# A nanobody against a DUF4369 domain-containing protein

The surface this nanobody covers on its target, a DUF4369 domain-containing protein from Bacteroidales, combines helical faces, parts of strands and an exposed loop. Charged side chains are mixed with aromatic and aliphatic ones. Everything said here about structures and binding is computed, not measured.

Target sequence: MQKVYCFITLLFMLSCASFESKYIIEGKLKGKTYDGEFIYLVPVEGATAETVDSVQIKDGAFRFEGDASVPSICILRTRPLLRMELQELLVVTEPGTISVILDTESSAKGTPQNEALQLWKEQKRNSDFAYTNINQQLLEADESKKKELKKLQMKYDKEYSNFNYNFVKQYKHTAVGEFVYKMTGFSFTPEQKKELNSL

Starting nanobody: EVQLVESGGGVVQPGGSLRLSCVASRITLRMELIAWYRQTPGNQRDWLATILGDGTTSYADSVKGRFTVSRDNAKNTVYLQMNSLRPEDTALYYCRDELRGYWGQGTLVTVSS

In silico complex, binder last:
């Protein structure tokens, strides 16, 4: 009754988001330097000519829209020579309006899984930076310092693994949760995997 | 500073095989999303295959059953095994870190009789 009523009443005046599970990506860039360039929306799995979407940048902006009935992880991509100026960005094609900024550090917000994915990306960047910093110190360390640094690295690896475990647990049964599990689940304990499988 | 380096390209006859390697420096590939692409002159880079951190793989229809992507985290390397090669597979082959947006320089594969 509620679905039928919403369908009839809203279809002529306003779209009911729950009836037409759609994603909308509204992207903005700084200025108009990139007008006329193409932005591509590329699935991380199963990219084909039929699954890759593209639009042109106009007036410093771009827009994608499509079916969000089965959300998936995609990459907003530019031509290769622009990658240093416009950081390519992971997004989730989930229902709602996704606000994107493409710049040297790109971001997405406005829908639950995209906000989660943004936090995950930021934590991954922090973990990568810490790991690289320790590796740089290892190059010049004596054996006593190497032992200390490796212990610290193990601590950070465990902390990052726990972050990802909690992320997957919180976002179980979502596209973003499944993606992070596929990326990081090798580091989970047997007990953690057993718990995740029971959810 | 981060570099992806492809190797293993060359000239091979139709029906032959080649194994491409993608080696990273200054980053660990175990938590990266790595994909293979190829490009012919005048065309966009076409996606071929992707491998996730847990070893889950996916393939474009044009190469499914002939190409296999794999990962060796101990060697910080991703491989593309290409079997039953055809003249249409002649291209410049790239690996890419999808999360960081970095491309390798490419390795040329030529399939000709």
């Amino acid at each position: 009754m509620q679905k039928v009523y919403c369908f009839i009443t809203l279809l002529f005046m306003l779209s009911c988001a729950s009836f037409e599970s759609k994603y909308i990506i509204e992207g903005k860039l700084k200025g108009k330097t990139y007008d006329g360039e193409f932005i591509y929306l590329v699935p991380v799995e199963g990219a084909t000519a039929e699954t890759v979407d593209s639009v042109q940048i106009k007036d410093g902006a771009f827009r994608f829209e499509g079916d969000a009935s089965v959300p998936s992880i995609c990459i907003l991509r530019t031509r290769p020579l622009l990658r240093m100026e416009l950081q390519e960005l992971l997004v989730v094609t989930e229902p709602g309006t996704i606000s994107v900024i493409l710049d040297t550090e790109s971001s997405a917000k406005g829908t639950p899984q995209n906000e989660a994915l943004q936090l995950w990306k930021e934590q991954k960047r922090n973990s990568d930076f810490a790991y690289t910093n320790i590796n740089q110190q290892l190059l010049e360390a004596d054996e006593s310092k190497k032992k200390e640094l490796k212990k610290l690295q193990m601590k950070y690896d465990k902390e990052y693994s726990n972050f990802n475990y909690n992320f997957v647990k919180q976002y179980k049964h979502t596209a973003v949760g499944e993606f992070v599990y596929k990326m990081t689940g090798f580091s989970f304990t047997p007990e953690q995997k057993k718990e995740l499988n029971s959810l | 500073e981060v570099q992806l380096v492809e190797s293993g390209g060359g000239v091979v006859q139709p029906g032959g095989s080649l194994r491409l390697s993608c080696v990273a420096s200054r980053i660990t590939l175990r938590m990266e999303l790595i994909a293979w692409y190829r490009q012919t002159p005048g065309n966009q880079r076409d996606w071929l295959a992707t491998i996730l951190g847990d070893g889950t793989t996916s393939y474009a229809d044009s190469v499914k059953g002939r190409f296999t992507v794999s990962r060796d985290n101990a060697k910080n390397t991703v491989y593309l095994q290409m079997n039953s090669l055809r003249p249409e597979d002649t291209a410049l082959y790239y690996c890419r870190d999808e999360l960081r947006g970095y491309w390798g320089q490419g390795t040329l594969v030529t399939v000709s009789s």

Numbering runs sequentially along each chain, with no antibody scheme. At the start, the binder's CDR1 reaches the target's helices around K124, D157 and Y160. CDR2 lies between the target's E45 and K182, while CDR3 meets its R77, E88 and D128. Each round mutates the baseline, meaning the best design so far, and is compared with it.

## CDR2 beside the target loop

Round 1 is L52T, and given this mutation, the model expects diminished binding. The binder's L52 rests against the target's E45, K182 and M183, whereas threonine reaches only K182. The shorter, more polar side chain probably leaves this patch poorly covered, so leucine stays.

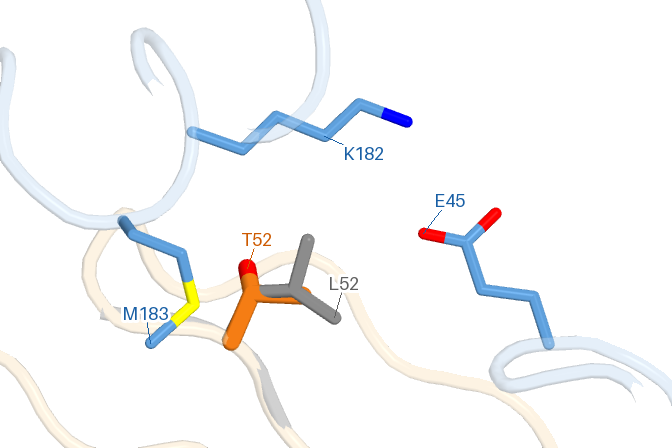
L52T beside target E45, K182 and M183, with the old side chain in gray, the new one in orange and target residues in blue. In every panel, a dashed line is a polar contact in that particular model; some don't hold up in repeat predictions, and the text doesn't count them.

Round 2 tries S58Q, further along CDR2, and predicted affinity is severely compromised. The binder's serine sits against E45 in the target loop. With glutamine, the model cannot place the nanobody reliably. A longer side chain may crowd the loop, but there are no trustworthy new contacts to confirm that.

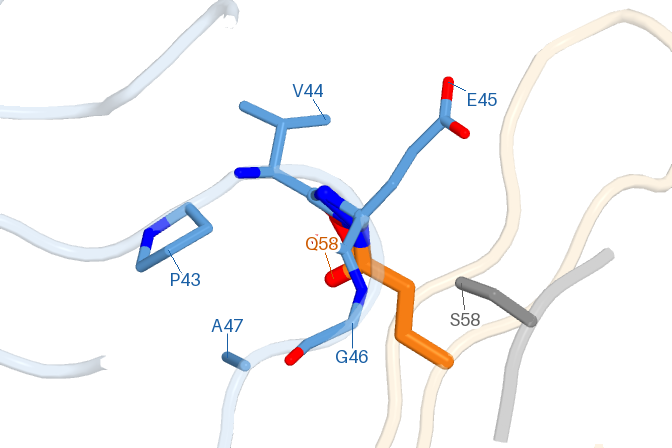
S58Q with target loop residues P43 through A47.

## The CDR1 rim

Round 3 is T28L, which taken on its own appears to favor binding. The binder's threonine only grazes the target's Y131, while leucine lies against it, a natural pairing of a hydrophobic side chain with an aromatic ring. Nearby, the binder's R30 trades its contact with target F186 for a hydrogen bond to S127, a salt bridge to D128 and packing with Y160. Binder E32 also escapes the like charge of target D128. The benefit may therefore come partly from CDR1 resettling. T28L joins the baseline.

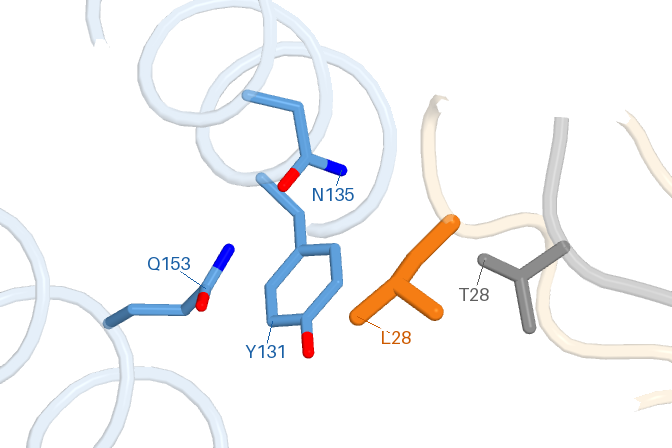
T28L near target Y131, N135 and Q153.

Round 4 tests L28Y, and this variant is predicted to bind about as well as the baseline. Tyrosine keeps the contact with target Y131, and its backbone adds a hydrogen bond to target N135. The ring seems to be tolerated without offering anything beyond leucine, which is retained.

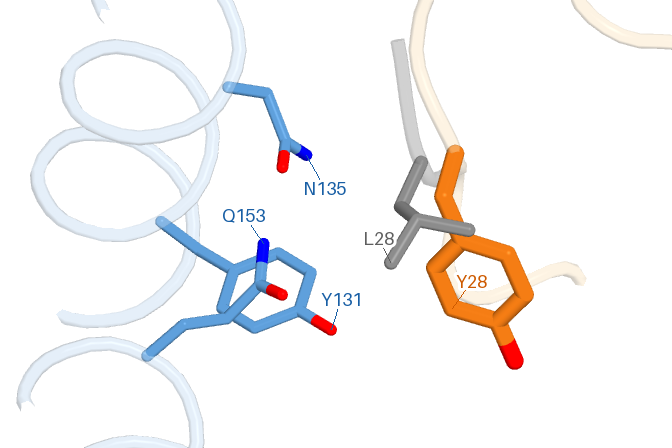
L28Y near target Y131, N135 and Q153.

## The charged patches under CDR3 and CDR1

Round 5 brings R96H in CDR3, which looks like neither a better nor a worse binder in the model. The binder's arginine forms a salt bridge with target E88 but sits close to the positive R77 and R83. Histidine, shorter and mostly neutral, only brushes the target's R77 and E88. Losing both attraction and repulsion may roughly cancel out, and the baseline is unchanged.

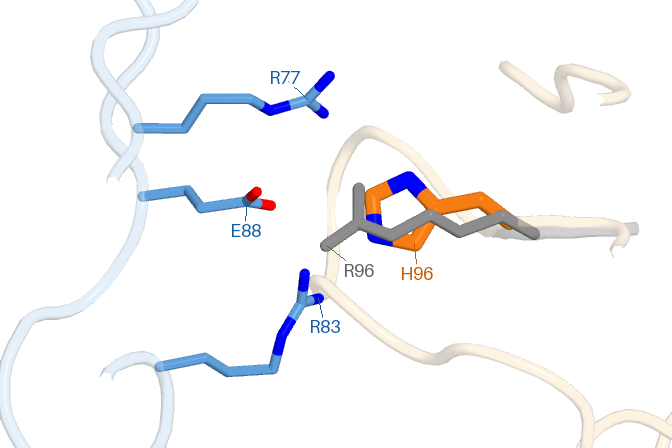
R96H among target R77, R83 and E88.

Round 6 combines E32L/L99M, and the pair is predicted to strongly disfavor complex formation. In the baseline, CDR1's E32 forms a salt bridge with target K124, hydrogen bonds to Y160 and touches M183 and T184. CDR3's L99 nestles against the target's L90, K124 and M183. The double mutant has no dependable docked position. Leucine cannot replace glutamate's polar bonds, which makes E32L a plausible culprit, but the two effects cannot be separated.

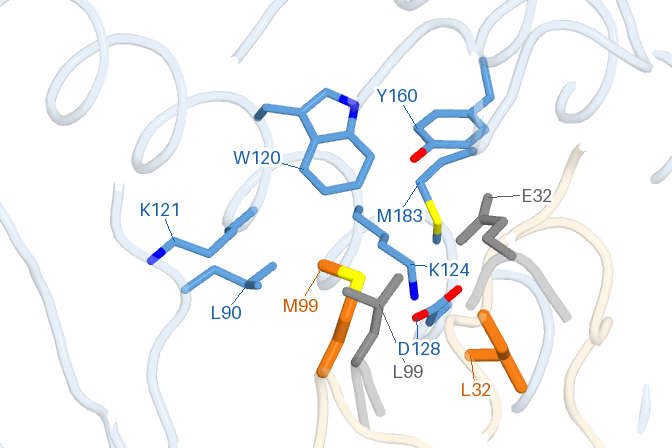
E32L/L99M with target residues including L90, K124, Y160 and M183.

Round 7 is E32W alone, for which the model expects greatly diminished binding. Tryptophan spreads across the target's W120, K124, Y160, M183, T184 and F186, yet the salt bridge and hydrogen bond of glutamate are gone. Hydrogen bonds from binder Y37 to target R77 and from binder G53 to target K182 also disappear. Extra hydrophobic contact apparently cannot pay for lost polar partners, and the bulk may disturb the wider fit. E32 stays.

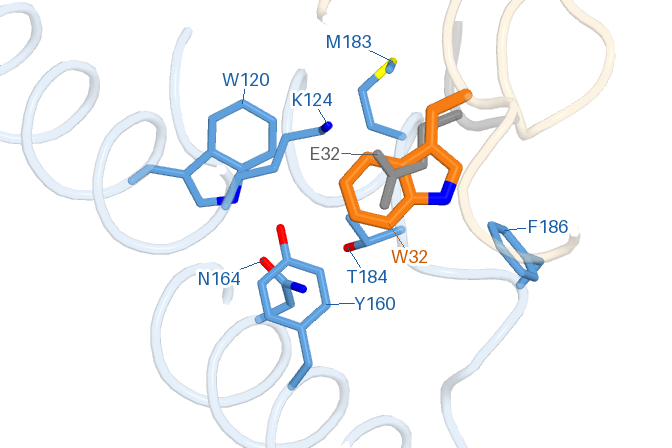
E32W with target residues including W120, K124, Y160 and F186.

## CDR2 and CDR3 along the helices and strands

Round 8 tries L52S, and predicted affinity is compromised. In this baseline, the binder's L52 covers the target's F179, K182 and M183, of which serine keeps only K182. Binder L33 and L99 pick up contacts with target M183 and F179 respectively, while binder L28 loses target Y131. As with threonine, a small polar residue seems too slight for this largely hydrophobic patch, and it is dropped.

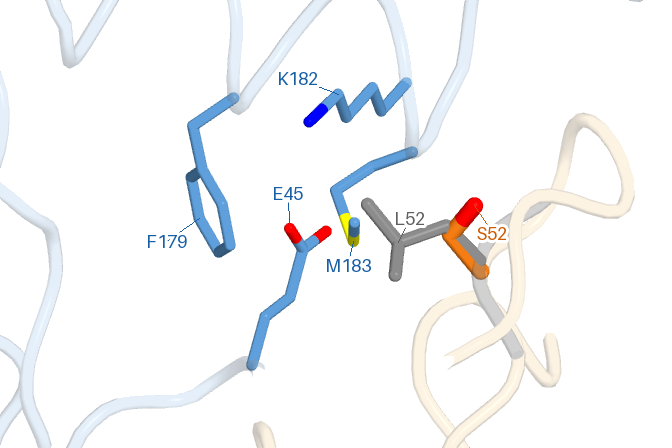
L52S beside target E45, F179, K182 and M183.

Round 9 is R96K, which by itself is predicted to favor binding. Lysine preserves the salt bridge to target E88 and remains near R77, but it no longer sits close to R83. Binder L52 also regains contact with target E45. Unlike histidine, lysine seems to shed some repulsion while keeping the attraction. R96K is carried forward alongside T28L.

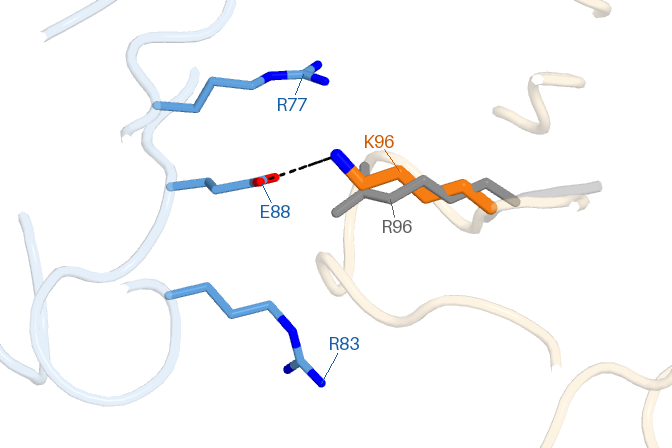
R96K among target R77, R83 and E88.

Round 10 pairs G53Y/R100F, and the variant is a far weaker predicted binder than the baseline. At binder position 53, a backbone hydrogen bond to target K182 gives way to tyrosine contact with F186. At position 100, phenylalanine lies along the target's K121, K124 and R125 and makes a backbone hydrogen bond to Q87, but the salt bridge to D128 is lost. The binder's W47, T50 and L52 also lose contacts with the target loop. Either mutation could be responsible, and neither is kept.

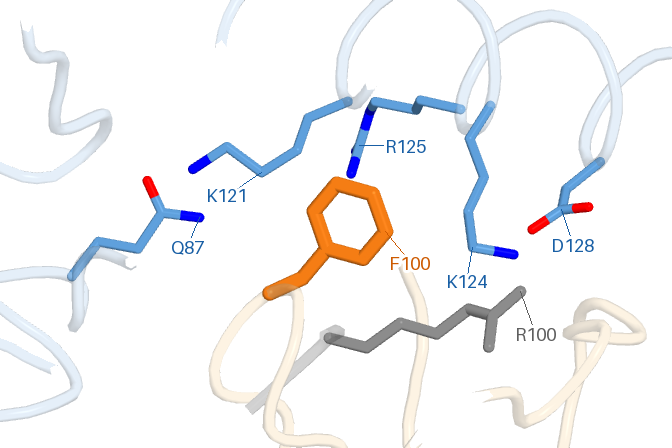
R100F with target Q87, K121, K124, R125 and D128.

## The CDR1 rim and the patch around target K182

Round 11 tests L28I, which looks about level with the baseline in predicted binding. In the current model, the binder's L28 engages the target through a backbone hydrogen bond to N135, and isoleucine does the same. A backbone interaction can plausibly survive such a modest change of shape. Leucine remains.

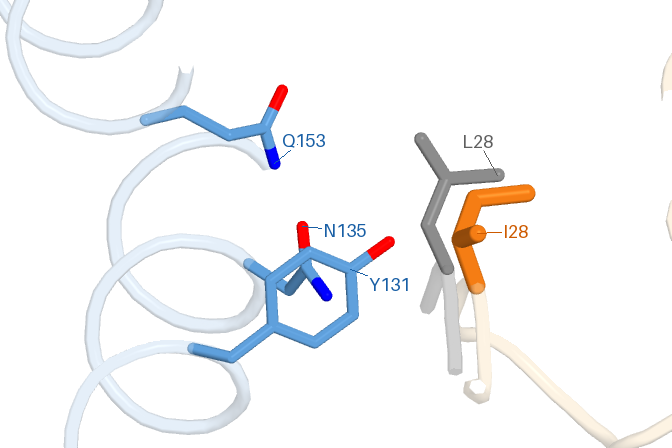
L28I near target Y131, N135 and Q153.

Round 12 makes L52F/D54L, which together likely favor complex formation in the model. The binder's F52 covers the same target residues as leucine did: E45, F179, K182 and M183. Aspartate at binder position 54 touched only target K182, with no salt bridge. Leucine keeps the backbone hydrogen bond to K182 and extends over Y181, G185 and F186. Binder S58 also gains a hydrogen bond to target E45. Broader hydrophobic coverage is a reasonable explanation, though neither mutation can be credited alone. Both enter the baseline.

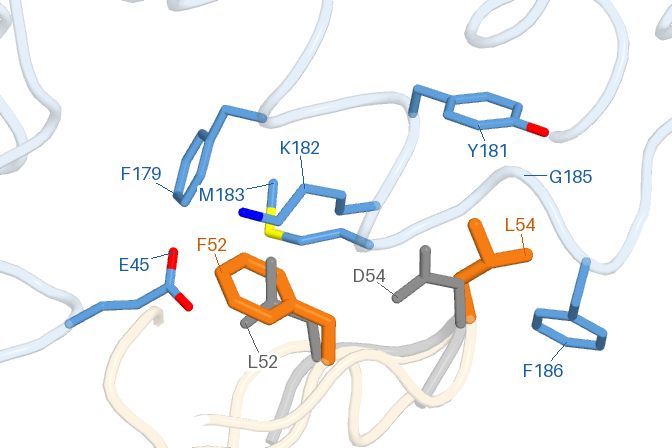
L52F/D54L with target residues including E45, F179, Y181, K182, M183 and F186.

## CDR1 between target D128 and D157

Round 13 is R30K, and here the model expects sharply diminished binding. The binder's R30 forms salt bridges to both target D128 and D157, hydrogen bonds to S127 and lies against Y131 and Y160. Lysine keeps D157 and the tyrosines but loses S127 and D128. Charge alone seems insufficient: arginine's broad guanidinium group can span partners that a single amino group cannot.

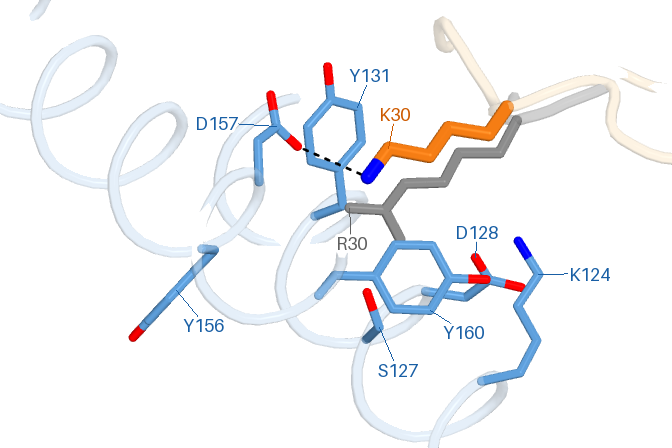
R30K with target residues including S127, D128, Y131, D157 and Y160.

Round 14 tries R30D, and predicted affinity is badly compromised. No reliable arrangement of the complex emerges. A short, negative side chain would give up arginine's bonds and could be repelled by the target's D128 and D157.

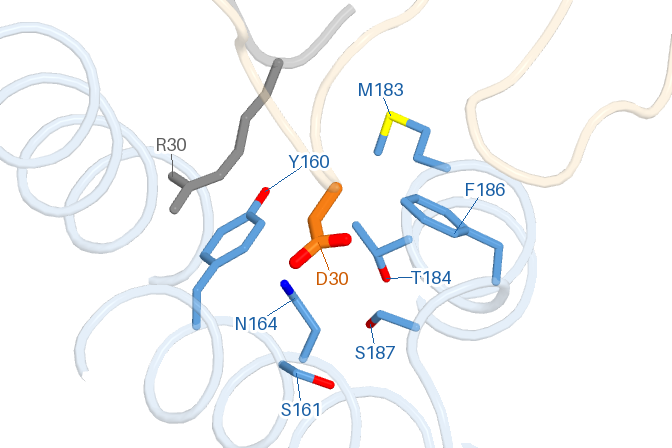
R30D laid onto the earlier design's pose, with target residues including Y160, N164, M183 and F186.

Round 15 is R30I, which on its own appears to disfavor binding heavily. Of arginine's target partners, isoleucine keeps only Y160. The nanobody shifts, and its I27, L28 and E32 lose contacts with target Q136, N135 and Y160 respectively. Together, these substitutions suggest that R30 anchors CDR1 through both charge and shape, and it stays.

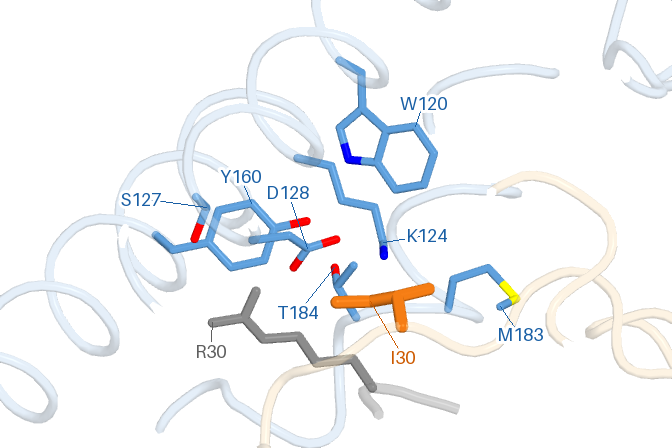
R30I with target residues including S127, D128, Y160 and M183.

## Side chains and backbone in CDR1 and CDR2

Round 16 tests F52Y, and the variant is essentially no different from the baseline in predicted binding. Tyrosine retains the contacts with target E45, F179, K182 and M183 and adds a hydrogen bond to E45. Meanwhile, binder S58 loses its own hydrogen bond to that glutamate, and binder L28 loses its bond to target N135. The hydroxyl may simply exchange one interaction for another, so F52 is kept.

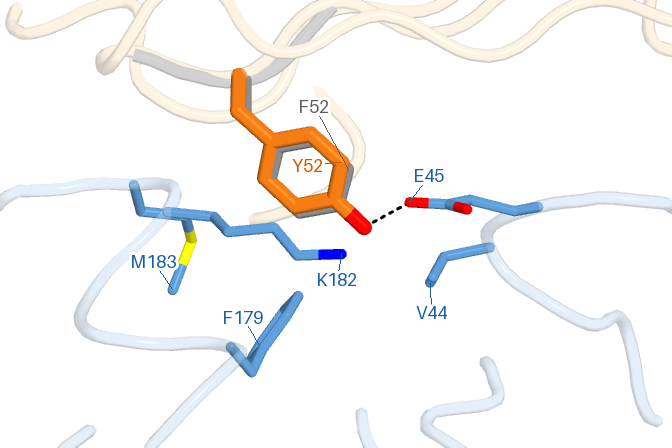
F52Y beside target V44, E45, F179, K182 and M183.

Round 17 brings L29A, which looks neither better nor worse as a predicted binder. The binder's leucine only skims the target's Y131 and T132, while alanine settles against D128 and Y131. Binder L28 again loses its hydrogen bond to target N135. The leucine side chain at 29 seems to add little to the interface, and the baseline stands.

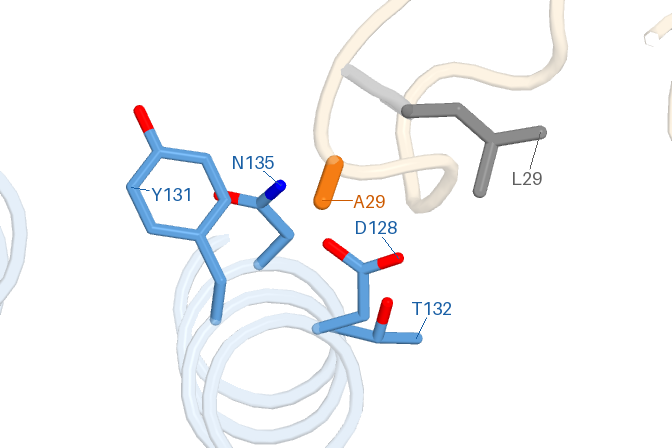
L29A near target D128, Y131, T132 and N135.

Round 18 is G53P, which is predicted to strongly disfavor complex formation. The binder's G53 makes a backbone hydrogen bond with target K182, and the proline variant cannot be docked with any certainty. Proline lacks an amide hydrogen and restricts the backbone, so it may disrupt this stretch of CDR2. Glycine stays.

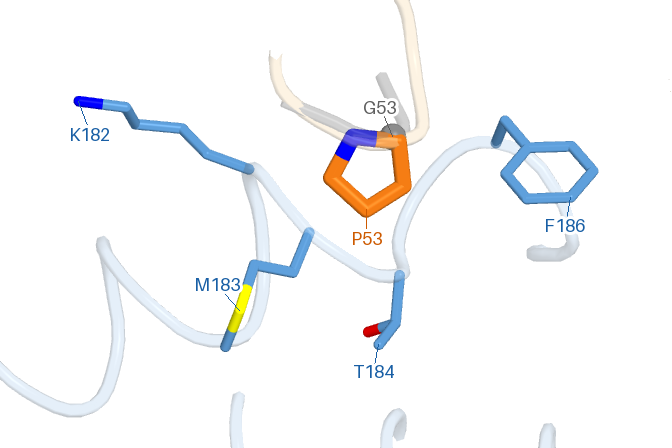
G53P laid onto the earlier design's pose, with target K182, M183, T184 and F186.

## The interface as a whole

The best design carries T28L/L52F/D54L/R96K. Its predicted binding is far better than that of the starting nanobody, and its interface is modelled with confidence.

Final nanobody: EVQLVESGGGVVQPGGSLRLSCVASRILLRMELIAWYRQTPGNQRDWLATIFGLGTTSYADSVKGRFTVSRDNAKNTVYLQMNSLRPEDTALYYCKDELRGYWGQGTLVTVSS

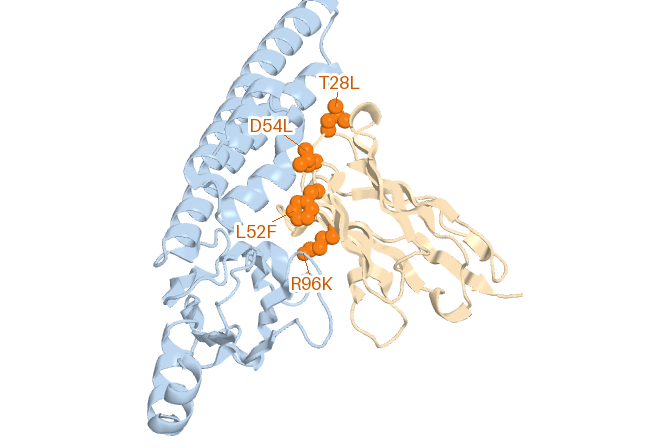
The whole final complex, with the target in pale blue, the binder in pale orange and side chains that differ from the start as orange spheres.

The predictions favor a binder that combines specific charge pairs with hydrophobic cover. In CDR1, they favor arginine at 30 to span the target's D128 and D157, and glutamate at 32 to meet its K124 and Y160. Binder position 28 does better with leucine than threonine and accepts isoleucine or tyrosine, while 29 tolerates alanine. In CDR3, lysine at 96 suits the target's E88 amid its neighboring arginines.

In CDR2, the models favor a large side chain at 52 over the target's F179, K182 and M183, best as phenylalanine or tyrosine paired with leucine at 54. They also support leaving G53 and S58 in place. The changes they discourage are small polar residues at 52, glutamine at 58, proline at 53, replacing R30 even with lysine, and trading the binder's salt bridges for hydrophobic bulk.